The target was LptA from an unclassified gammaproteobacterium, a periplasmic protein that helps carry lipopolysaccharide to the outer membrane. The site ran along several of its strands and out onto neighbouring loops and helical segments. The binder was a 71-residue miniprotein with two helices joined by a loop. All the structures and binding effects here were computed, and none was measured.

Target sequence: MSTAEDQVFKYLLFGLLFPVKGSGLESDQWQPIRIQADSAEIIEERGLSIYKGDVSIVQGSLQINAETVEIKSEDRKILEVLALSNVGSKKLARFRQTLSNDGEEIFAEAKKISYMVQEGHLTLNGQAKLEQREDIFSGEMLFYDINRGSVNLESGSPKGRINMTISPKEKL

Starting binder: SEEEKEKLKTEIKFELYNMYLTLNSQIDFLEKAIENGDLGEYTEEEIKEMIELKKEEKEAVEEALEIVDSL

Co-folded model of the target and the binder:
């Protein structure tokens, strides 16, 4: 039976046998996405998914944990993953990832973490902390560019403060 | 029981939606590979075929989600 179903099976097998190698097959973006939560509300017409209850997102080395996560998508692409602490909670949202080029890990936590997926940008708001290598950055608001591996230190208010702890490399 | 059926439907929807998100992420990765000229060992035409296969898989997942919603 050479129908559309036969063609789909043929193409499905082709895709499975030809992984994208040399283009970062170990890339997190290629790995399965697994989301765990107590509940989810999916609002397809707004491209919005809301997950609640000890939310865990894993894609390869990428790990996001929060009490609430909102995922915004447009035109089949994930645009933003917003990880939130519940109001009044002392639990912070957490983000970690292994950077593919150097094997370097980053760890971030804040009351609110915005991950702009297409841009590779993290914005940390509220009790923000970022650890990269052995350097620790903290403040009310931190911005991190995953693609450049760079931290941009901004105060979220006129009275906000930024703290940095830079470890000497020769001691490591 | 009806509670067990609803729990199973919810779990199936979760898995299908995780597959849907995975396929979208993989299609985006392949489209960027073409955009950036980062094709590895593949031709642009081969990657385009992979994208179309992933889109067809995504359509099957969307149909499965509709079936689960109708149960």
């Amino acid at each position: 039976m050479s129908t559309a179903e036969d063609q789909v099976f043929k193409y499905l097998l082709f895709g499975l046998l030809f992984p994208v190698k040399g283009s970062g097959l170990e890339s997190d973006q290629w790995q399965p996405i697994r989301i765990q939560a107590d509940s989810a509300e999916i609002i397809e017409e707004r491209g919005l998914s809301i997950y609640k209850g000890d939310v865990s997102i894993v894609q390869g080395s990428l790990q996001i944990n929060a009490e609430t996560v909102e995922i915004k998508s447009e035109d089949r692409k994930i645009l933003e993953v917003l990880a939130l602490s519940n109001v009044g909670s002392k639990k912070l949202a957490r983000f970690r990832q292994t950077l593919s080029n150097d094997g370097e890990e980053i760890f971030a936590e804040a009351k609110k973490i915005s991950y702009m997926v297409q841009e590779g940008h993290l914005t940390l708001n509220g009790q923000a902390k970022l650890e990269q290598r052995e350097d620790i950055f903290s403040g009310e608001m931190l911005f991190y560019d995953i693609n450049r591996g760079s931290v941009n230190l901004e105060s979220g208010s006129p009275k906000g403060r930024i703290n940095m702890t830079i470890s000497p490399k020769e001691k490591l | 029981s009806e509670e067990e059926k609803e729990k199973l439907k919810t779990e199936i929807k979760f898995e299908l939606y995780n597959m849907y998100l995975t396929l979208n992420s993989q299609i985006d990765f392949l489209e960027k590979a073409i955009e950036n000229g980062d094709l590895g060992e593949y031709t642009e035409e081969e990657i385009k075929e992979m994208i179309e296969l992933k889109k067809e898989e995504k359509e099957a997942v969307e149909e499965a989600l509709e079936i689960v919603d109708s149960l």

In the starting model, the first helix made most of the contacts, running from the target's Ala40, Ile42 and Tyr51 past its Trp30 to its Gln29, Arg76 and Lys77. Each variant was made by changing the best design so far and was compared with that design.

With Glu49 to Ala, the predicted interface was likely as good as the starting one. This position on the binder's second helix had no lasting contact with the target as either residue, so removing the carboxylate probably took away nothing the interface used. The change was not kept.

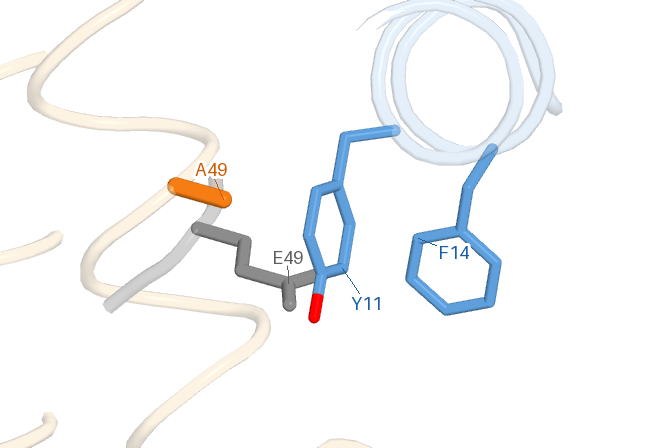
Glu49 to Ala near target Tyr11 and Phe14, with the old side chain gray, the new one orange and target residues blue. Dashes in these pictures mark polar contacts in a single prediction; the text counts only contacts that most of the models share.

With Gln26 to Arg, the binder was predicted to hold the target far less avidly. In the first helix, Gln26 had rested against the target's Trp30 and hydrogen bonded to its backbone. The arginine variant could not be placed reliably, so its contacts were unknown. A longer, charged side chain may have been unable to reproduce the amide's fit, and it was dropped.

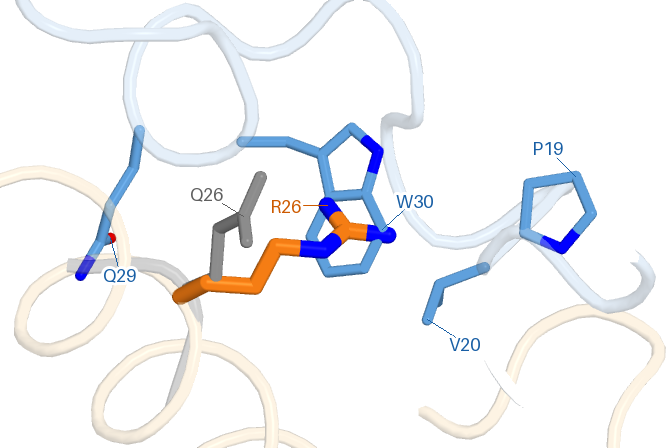
Gln26 to Arg, laid onto the earlier pose, near target Gln29 and Trp30.

For Gln26 to Ala, computed binding deteriorated sharply, again without a trustworthy model of the complex. Alanine could neither reach far across the target's Trp30 nor offer a side-chain hydrogen bond. Since both a larger and a smaller residue fared badly, I inferred that the glutamine's particular length and amide mattered. Gln26 stayed.

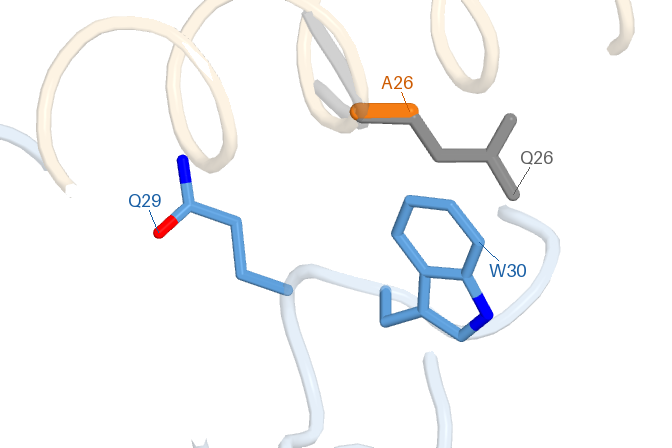
Gln26 to Ala, laid onto the earlier pose, beside target Gln29 and Trp30.

With Phe14 to Val, the modelled complex seemed just as tightly bound. The binder's ring, on the first helix, had lain against target Ala40 and Tyr51, whereas valine only grazed target Ala40 and Ile42. Binder Tyr17 also lost touch with Tyr51, while binder Leu21 picked up target Ile71. That new hydrophobic contact may have offset the losses, but with no net gain the phenylalanine remained.

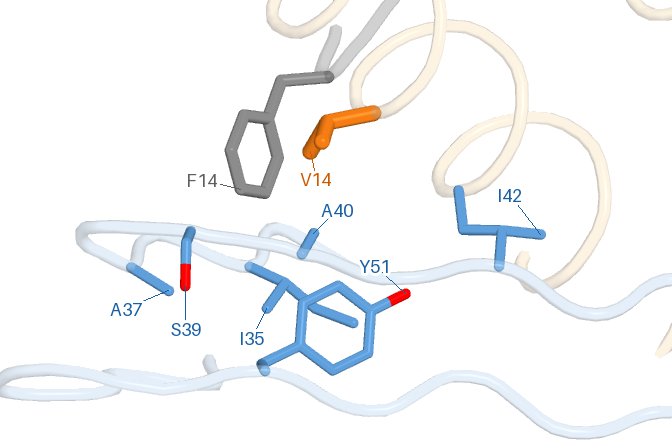
Phe14 to Val among target Ile35, Ala40, Ile42 and Tyr51.

In a word, the prediction for Leu30 to Ser was "worse". The leucine, in the first helix, had nestled against the target's Trp30, which serine hardly reached. A small polar side chain is a poor cover for an indole ring, so lost hydrophobic contact was the likely cost. Leucine was retained.

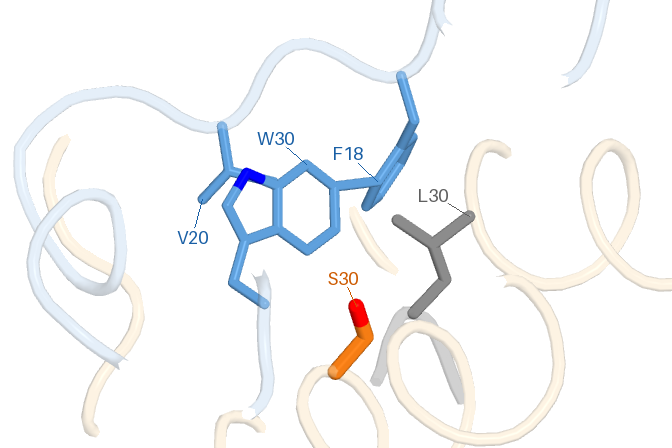
Leu30 to Ser near target Phe18, Val20 and Trp30.

Under Lys58 to Gln, the interface was predicted to become stronger. The lysine, on the second helix, had lain against the target's Arg76, positive charge beside positive charge. Glutamine kept that contact and added a hydrogen bond to the arginine. The binder also shifted, bringing its Leu21 onto target Ile71 and its Lys55 onto Arg76, while its Tyr17 left target Tyr51. The new bond or the new seating could have helped, and this became the best design so far.

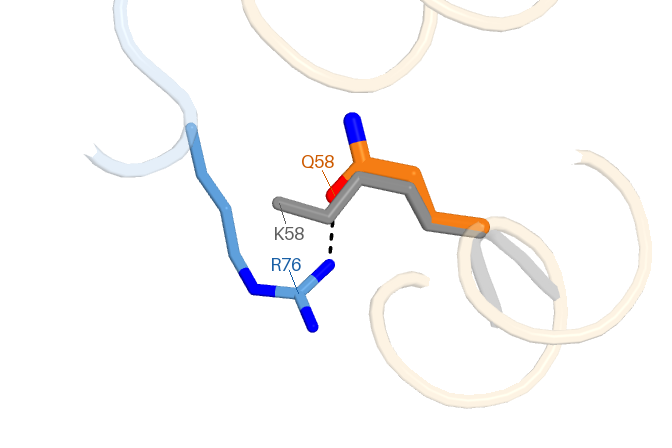
Lys58 to Gln beside target Arg76, with the old binder laid onto the new pose.

Tyr17 to His together with Lys54 to Leu gave a modelled interface roughly equal to that of the best design so far. On the first helix, histidine kept the tyrosine's contact with target Ile42 and hydrogen bonded to target Ser49, which the tyrosine had simply leaned on. On the second, leucine kept the lysine's contact with target Trp30 and added target Phe18. The binder moved, however, and its Glu31 lost a salt bridge to target Lys77. Gains and losses may have cancelled, and neither change was carried forward.

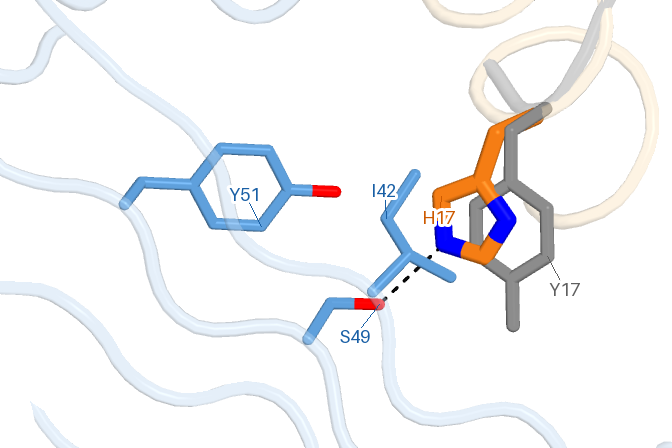
Tyr17 to His near target Ile42, Ser49 and Tyr51, with the old binder laid onto the new pose.

With Asp28 to Phe, the binder was expected to bind much less avidly. The aspartate, in the first helix, had hydrogen bonded to target Gln29 and formed a salt bridge with target Lys77. Phenylalanine lay against target Gln29 and Gln118 but could make neither interaction. The binder shifted, losing hydrogen bonds from its Lys32 to Gln118 and from its Gln58 to target Arg76. Contacts gained elsewhere apparently could not make up for putting a greasy ring in this polar patch, so Asp28 stayed.

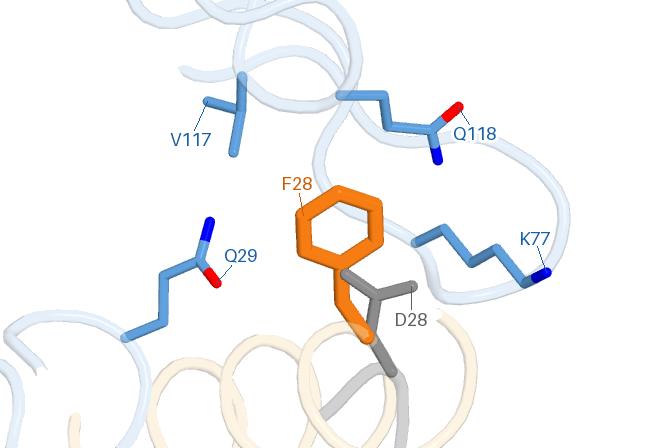
Asp28 to Phe among target Gln29, Lys77, Val117 and Gln118.

For Gln58 to Arg, predicted binding improved. The binder gave up the glutamine's hydrogen bond to target Arg76 and once more had a positive charge against that residue. Its Lys55 lost contact with Arg76, but its Glu62 gained a salt bridge to it. Arginines can stack their flat guanidinium groups, especially with a carboxylate nearby, which might explain why arginine did better here than lysine or glutamine. Simple charge repulsion could not account for that order. Arg58 was carried forward.

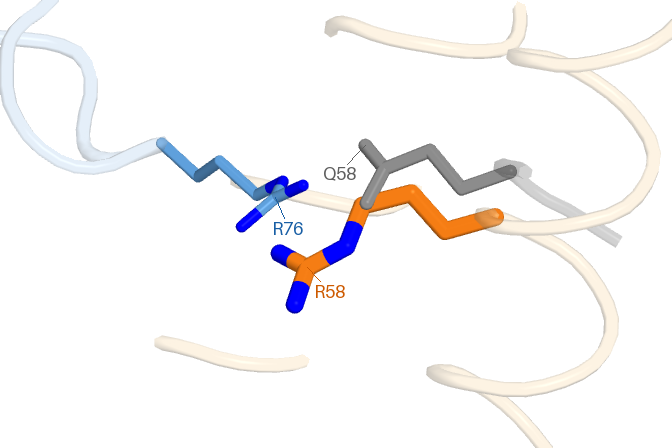
Gln58 to Arg beside target Arg76.

With Phe14 to Gln and Glu62 to Gln together, the modelled complex seemed far more loosely bound. The binder's Phe14 had been touching target Ile35, Ala40 and Tyr51, and glutamine found no stable partner there. On the second helix, Gln62 only brushed target Glu44 and Arg76, replacing the salt bridge to Arg76. The binder also settled differently. Either the lost hydrophobic contact or the lost charge pair could have been responsible, and both changes were discarded.

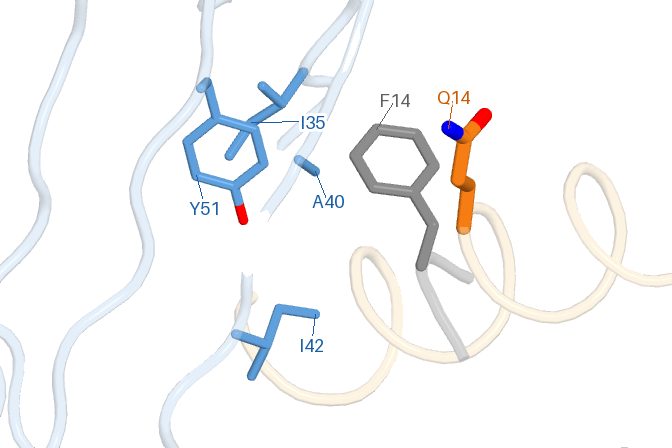
Phe14 to Gln near target Ile35, Ala40, Ile42 and Tyr51.

I would sum up the computed effect of Leu53 to Met as neutral. The leucine, on the second helix, had no persistent target contact in that model. Methionine reached the target's Phe14 and Phe18, while binder Phe29 lost contact with target Val20. A flexible hydrophobic chain suits aromatic neighbours, but it brought no evident advantage and was not kept.

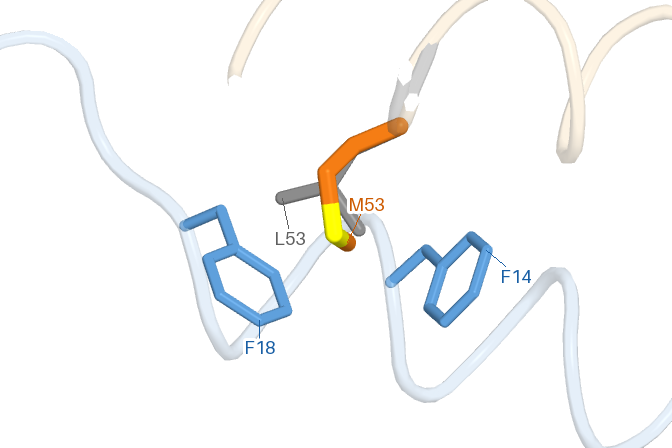
Leu53 to Met near target Phe14 and Phe18, with the old binder laid onto the new pose.

Under Asn24 to Asp, the predicted interface became weaker. Both residues lay against target Arg76 from the first helix, and the new negative charge formed no salt bridge with it. Elsewhere, binder Lys13, Tyr17 and Asp28 lost contacts with target Ile42, Ser49 and Gln118 respectively, although binder Phe14 gained target Ala37 and Asn18 gained a hydrogen bond to the backbone of target Ile35. The local contacts did not explain the decline. Asn24 remained.

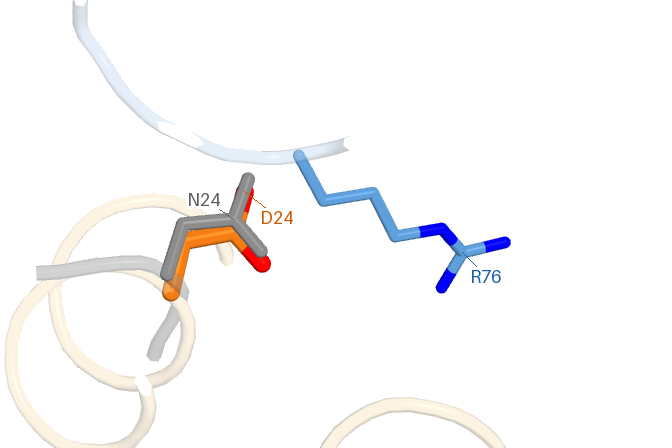
Asn24 to Asp beside target Arg76.

Tyr42 to Phe left the modelled interface about level with that of the best design so far. From the binder's loop, the tyrosine had touched target Phe18 and hydrogen bonded to its backbone. Phenylalanine, lacking the hydroxyl, met target Pro19 instead. The hydrogen bond therefore looked dispensable when a ring could settle nearby, but the change was not adopted.

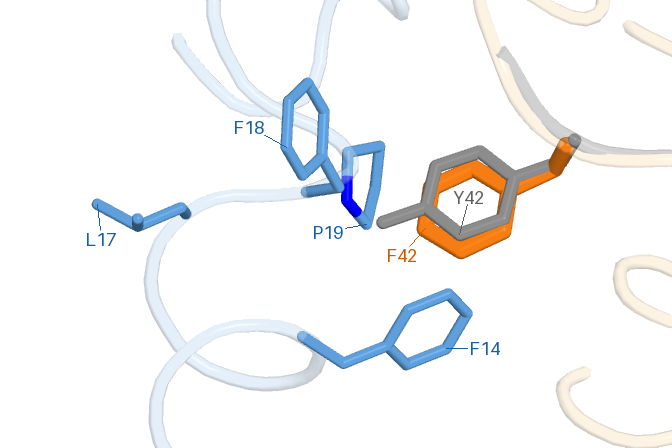
Tyr42 to Phe near target Leu17, Phe18 and Pro19.

With Asn18 to Gln and Tyr42 to Trp together, the binder was predicted to bind more avidly. On the first helix, the longer glutamine kept the asparagine's contact with target Ile35 and added a hydrogen bond to its backbone. In the loop, tryptophan gave up the tyrosine's hydrogen bond but spanned target Phe18 and Lys21. Binder Lys13 also gained a salt bridge to target Glu44, and binder Phe29 traded target Val20 for Gly24. Longer reach and a broader ring were both plausible benefits, but neither change was tried alone. The pair was carried forward.

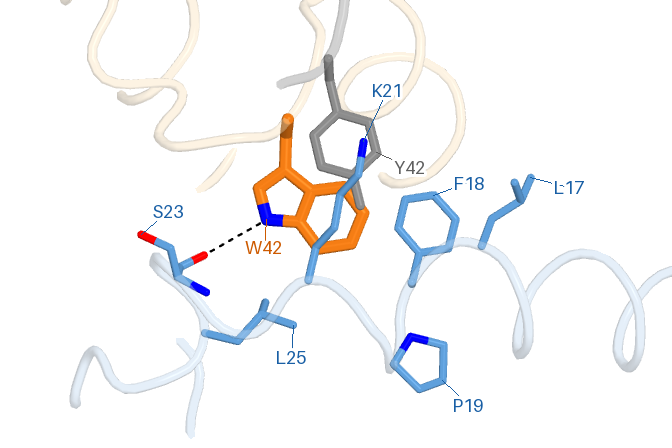
Tyr42 to Trp near target Phe18, Pro19 and Lys21.

For Phe14 to Tyr, predicted binding fell steeply, and no dependable placement of the binder emerged. The phenylalanine had sat against target Ile35, Ala40 and Tyr51. One added hydroxyl may have been too bulky or too polar for that spot, which would fit the earlier tolerance of small, nonpolar valine. Phe14 stayed.

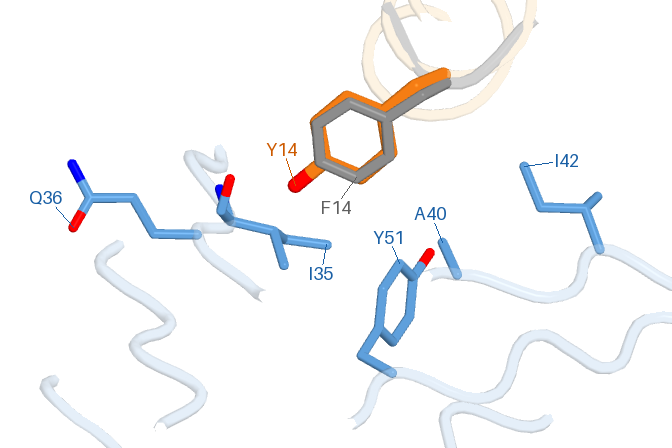
Phe14 to Tyr, laid onto the earlier pose, among target Ile35, Ala40, Ile42 and Tyr51.

With Phe29 to Ile, the computed complex seemed as tightly bound as before. The ring had spread from the first helix across target Gly24, Ser27, Gln29 and Trp30, while isoleucine touched only Gln29. This suggested that the wider coverage contributed little. With nothing gained, phenylalanine was retained.

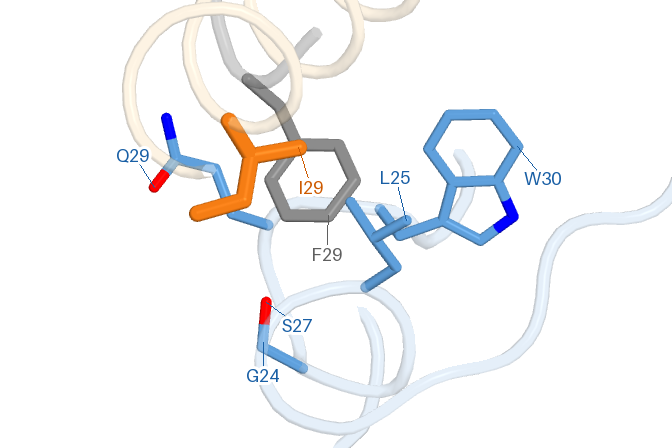
Phe29 to Ile near target Gly24, Ser27, Gln29 and Trp30.

My one-word summary of the prediction for Leu53 to Tyr was "neutral". By this point the binder's leucine was touching target Tyr11 and Phe14, and tyrosine instead met target Phe14, Leu17 and Phe18. As with methionine, the position seemed to accept different bulky side chains without favoring one. Leucine stayed.

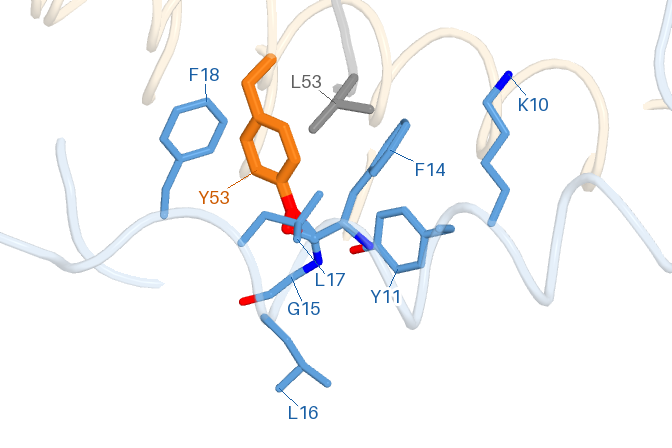
Leu53 to Tyr near target Tyr11, Phe14, Leu17 and Phe18.

Under Glu46 to Ile, the modelled interface became neither stronger nor weaker. The glutamate, on the second helix, had formed a salt bridge with target Lys21, and isoleucine made no regular contact. Charge pairs open to water often contribute little, which may have been the case here. The change was not kept.

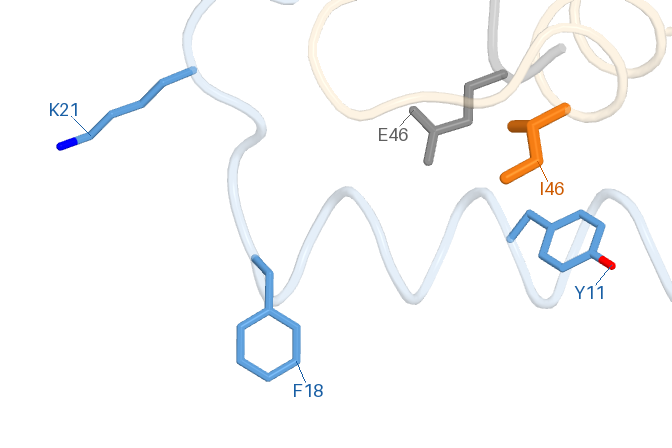
Glu46 to Ile near target Tyr11, Phe18 and Lys21.

The best design overall differed from the start by Asn18 to Gln, Tyr42 to Trp and Lys58 to Arg. It was predicted to bind far better than the starting design, with a confidently modelled interface.

Final binder: SEEEKEKLKTEIKFELYQMYLTLNSQIDFLEKAIENGDLGEWTEEEIKEMIELKKEEREAVEEALEIVDSL

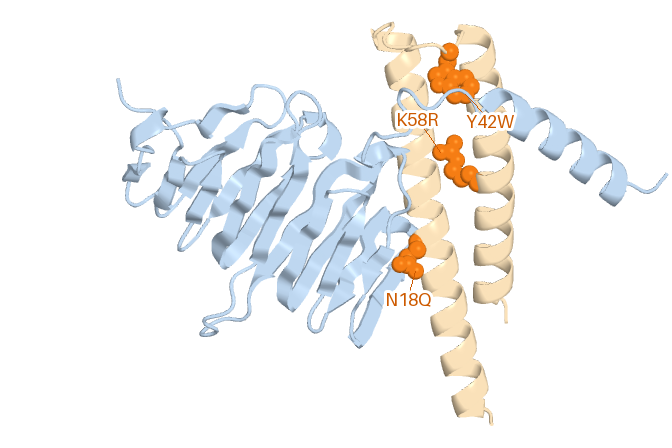
The final complex, with the target pale blue, the binder pale orange and the side chains that differ from the start as orange spheres.

For this target, the predictions favored a first helix that matched each patch closely. Around target Trp30, they favored binder Gln26 for the backbone hydrogen bond and a hydrophobic residue such as leucine at 30. At target Gln29 and Lys77, they favored the small, acidic Asp28. Facing target Ala40 and Tyr51, binder position 14 did best with a nonpolar side chain, phenylalanine or valine. Beside target Arg76, the preferred arrangement was a neutral Asn24 and an arginine at 58, with Glu62 supplying a salt bridge. Gln18 at the backbone of target Ile35 and Trp42 against target Phe18 and Lys21 were favored as a pair.

Binder positions 29, 46, 49 and 53 tolerated the changes tried, so a contact gained or lost there was a poor guide to predicted binding. The models argued against arginine or alanine at 26, serine at 30, phenylalanine at 28, aspartate at 24, tyrosine at 14, and glutamines at 14 and 62 together.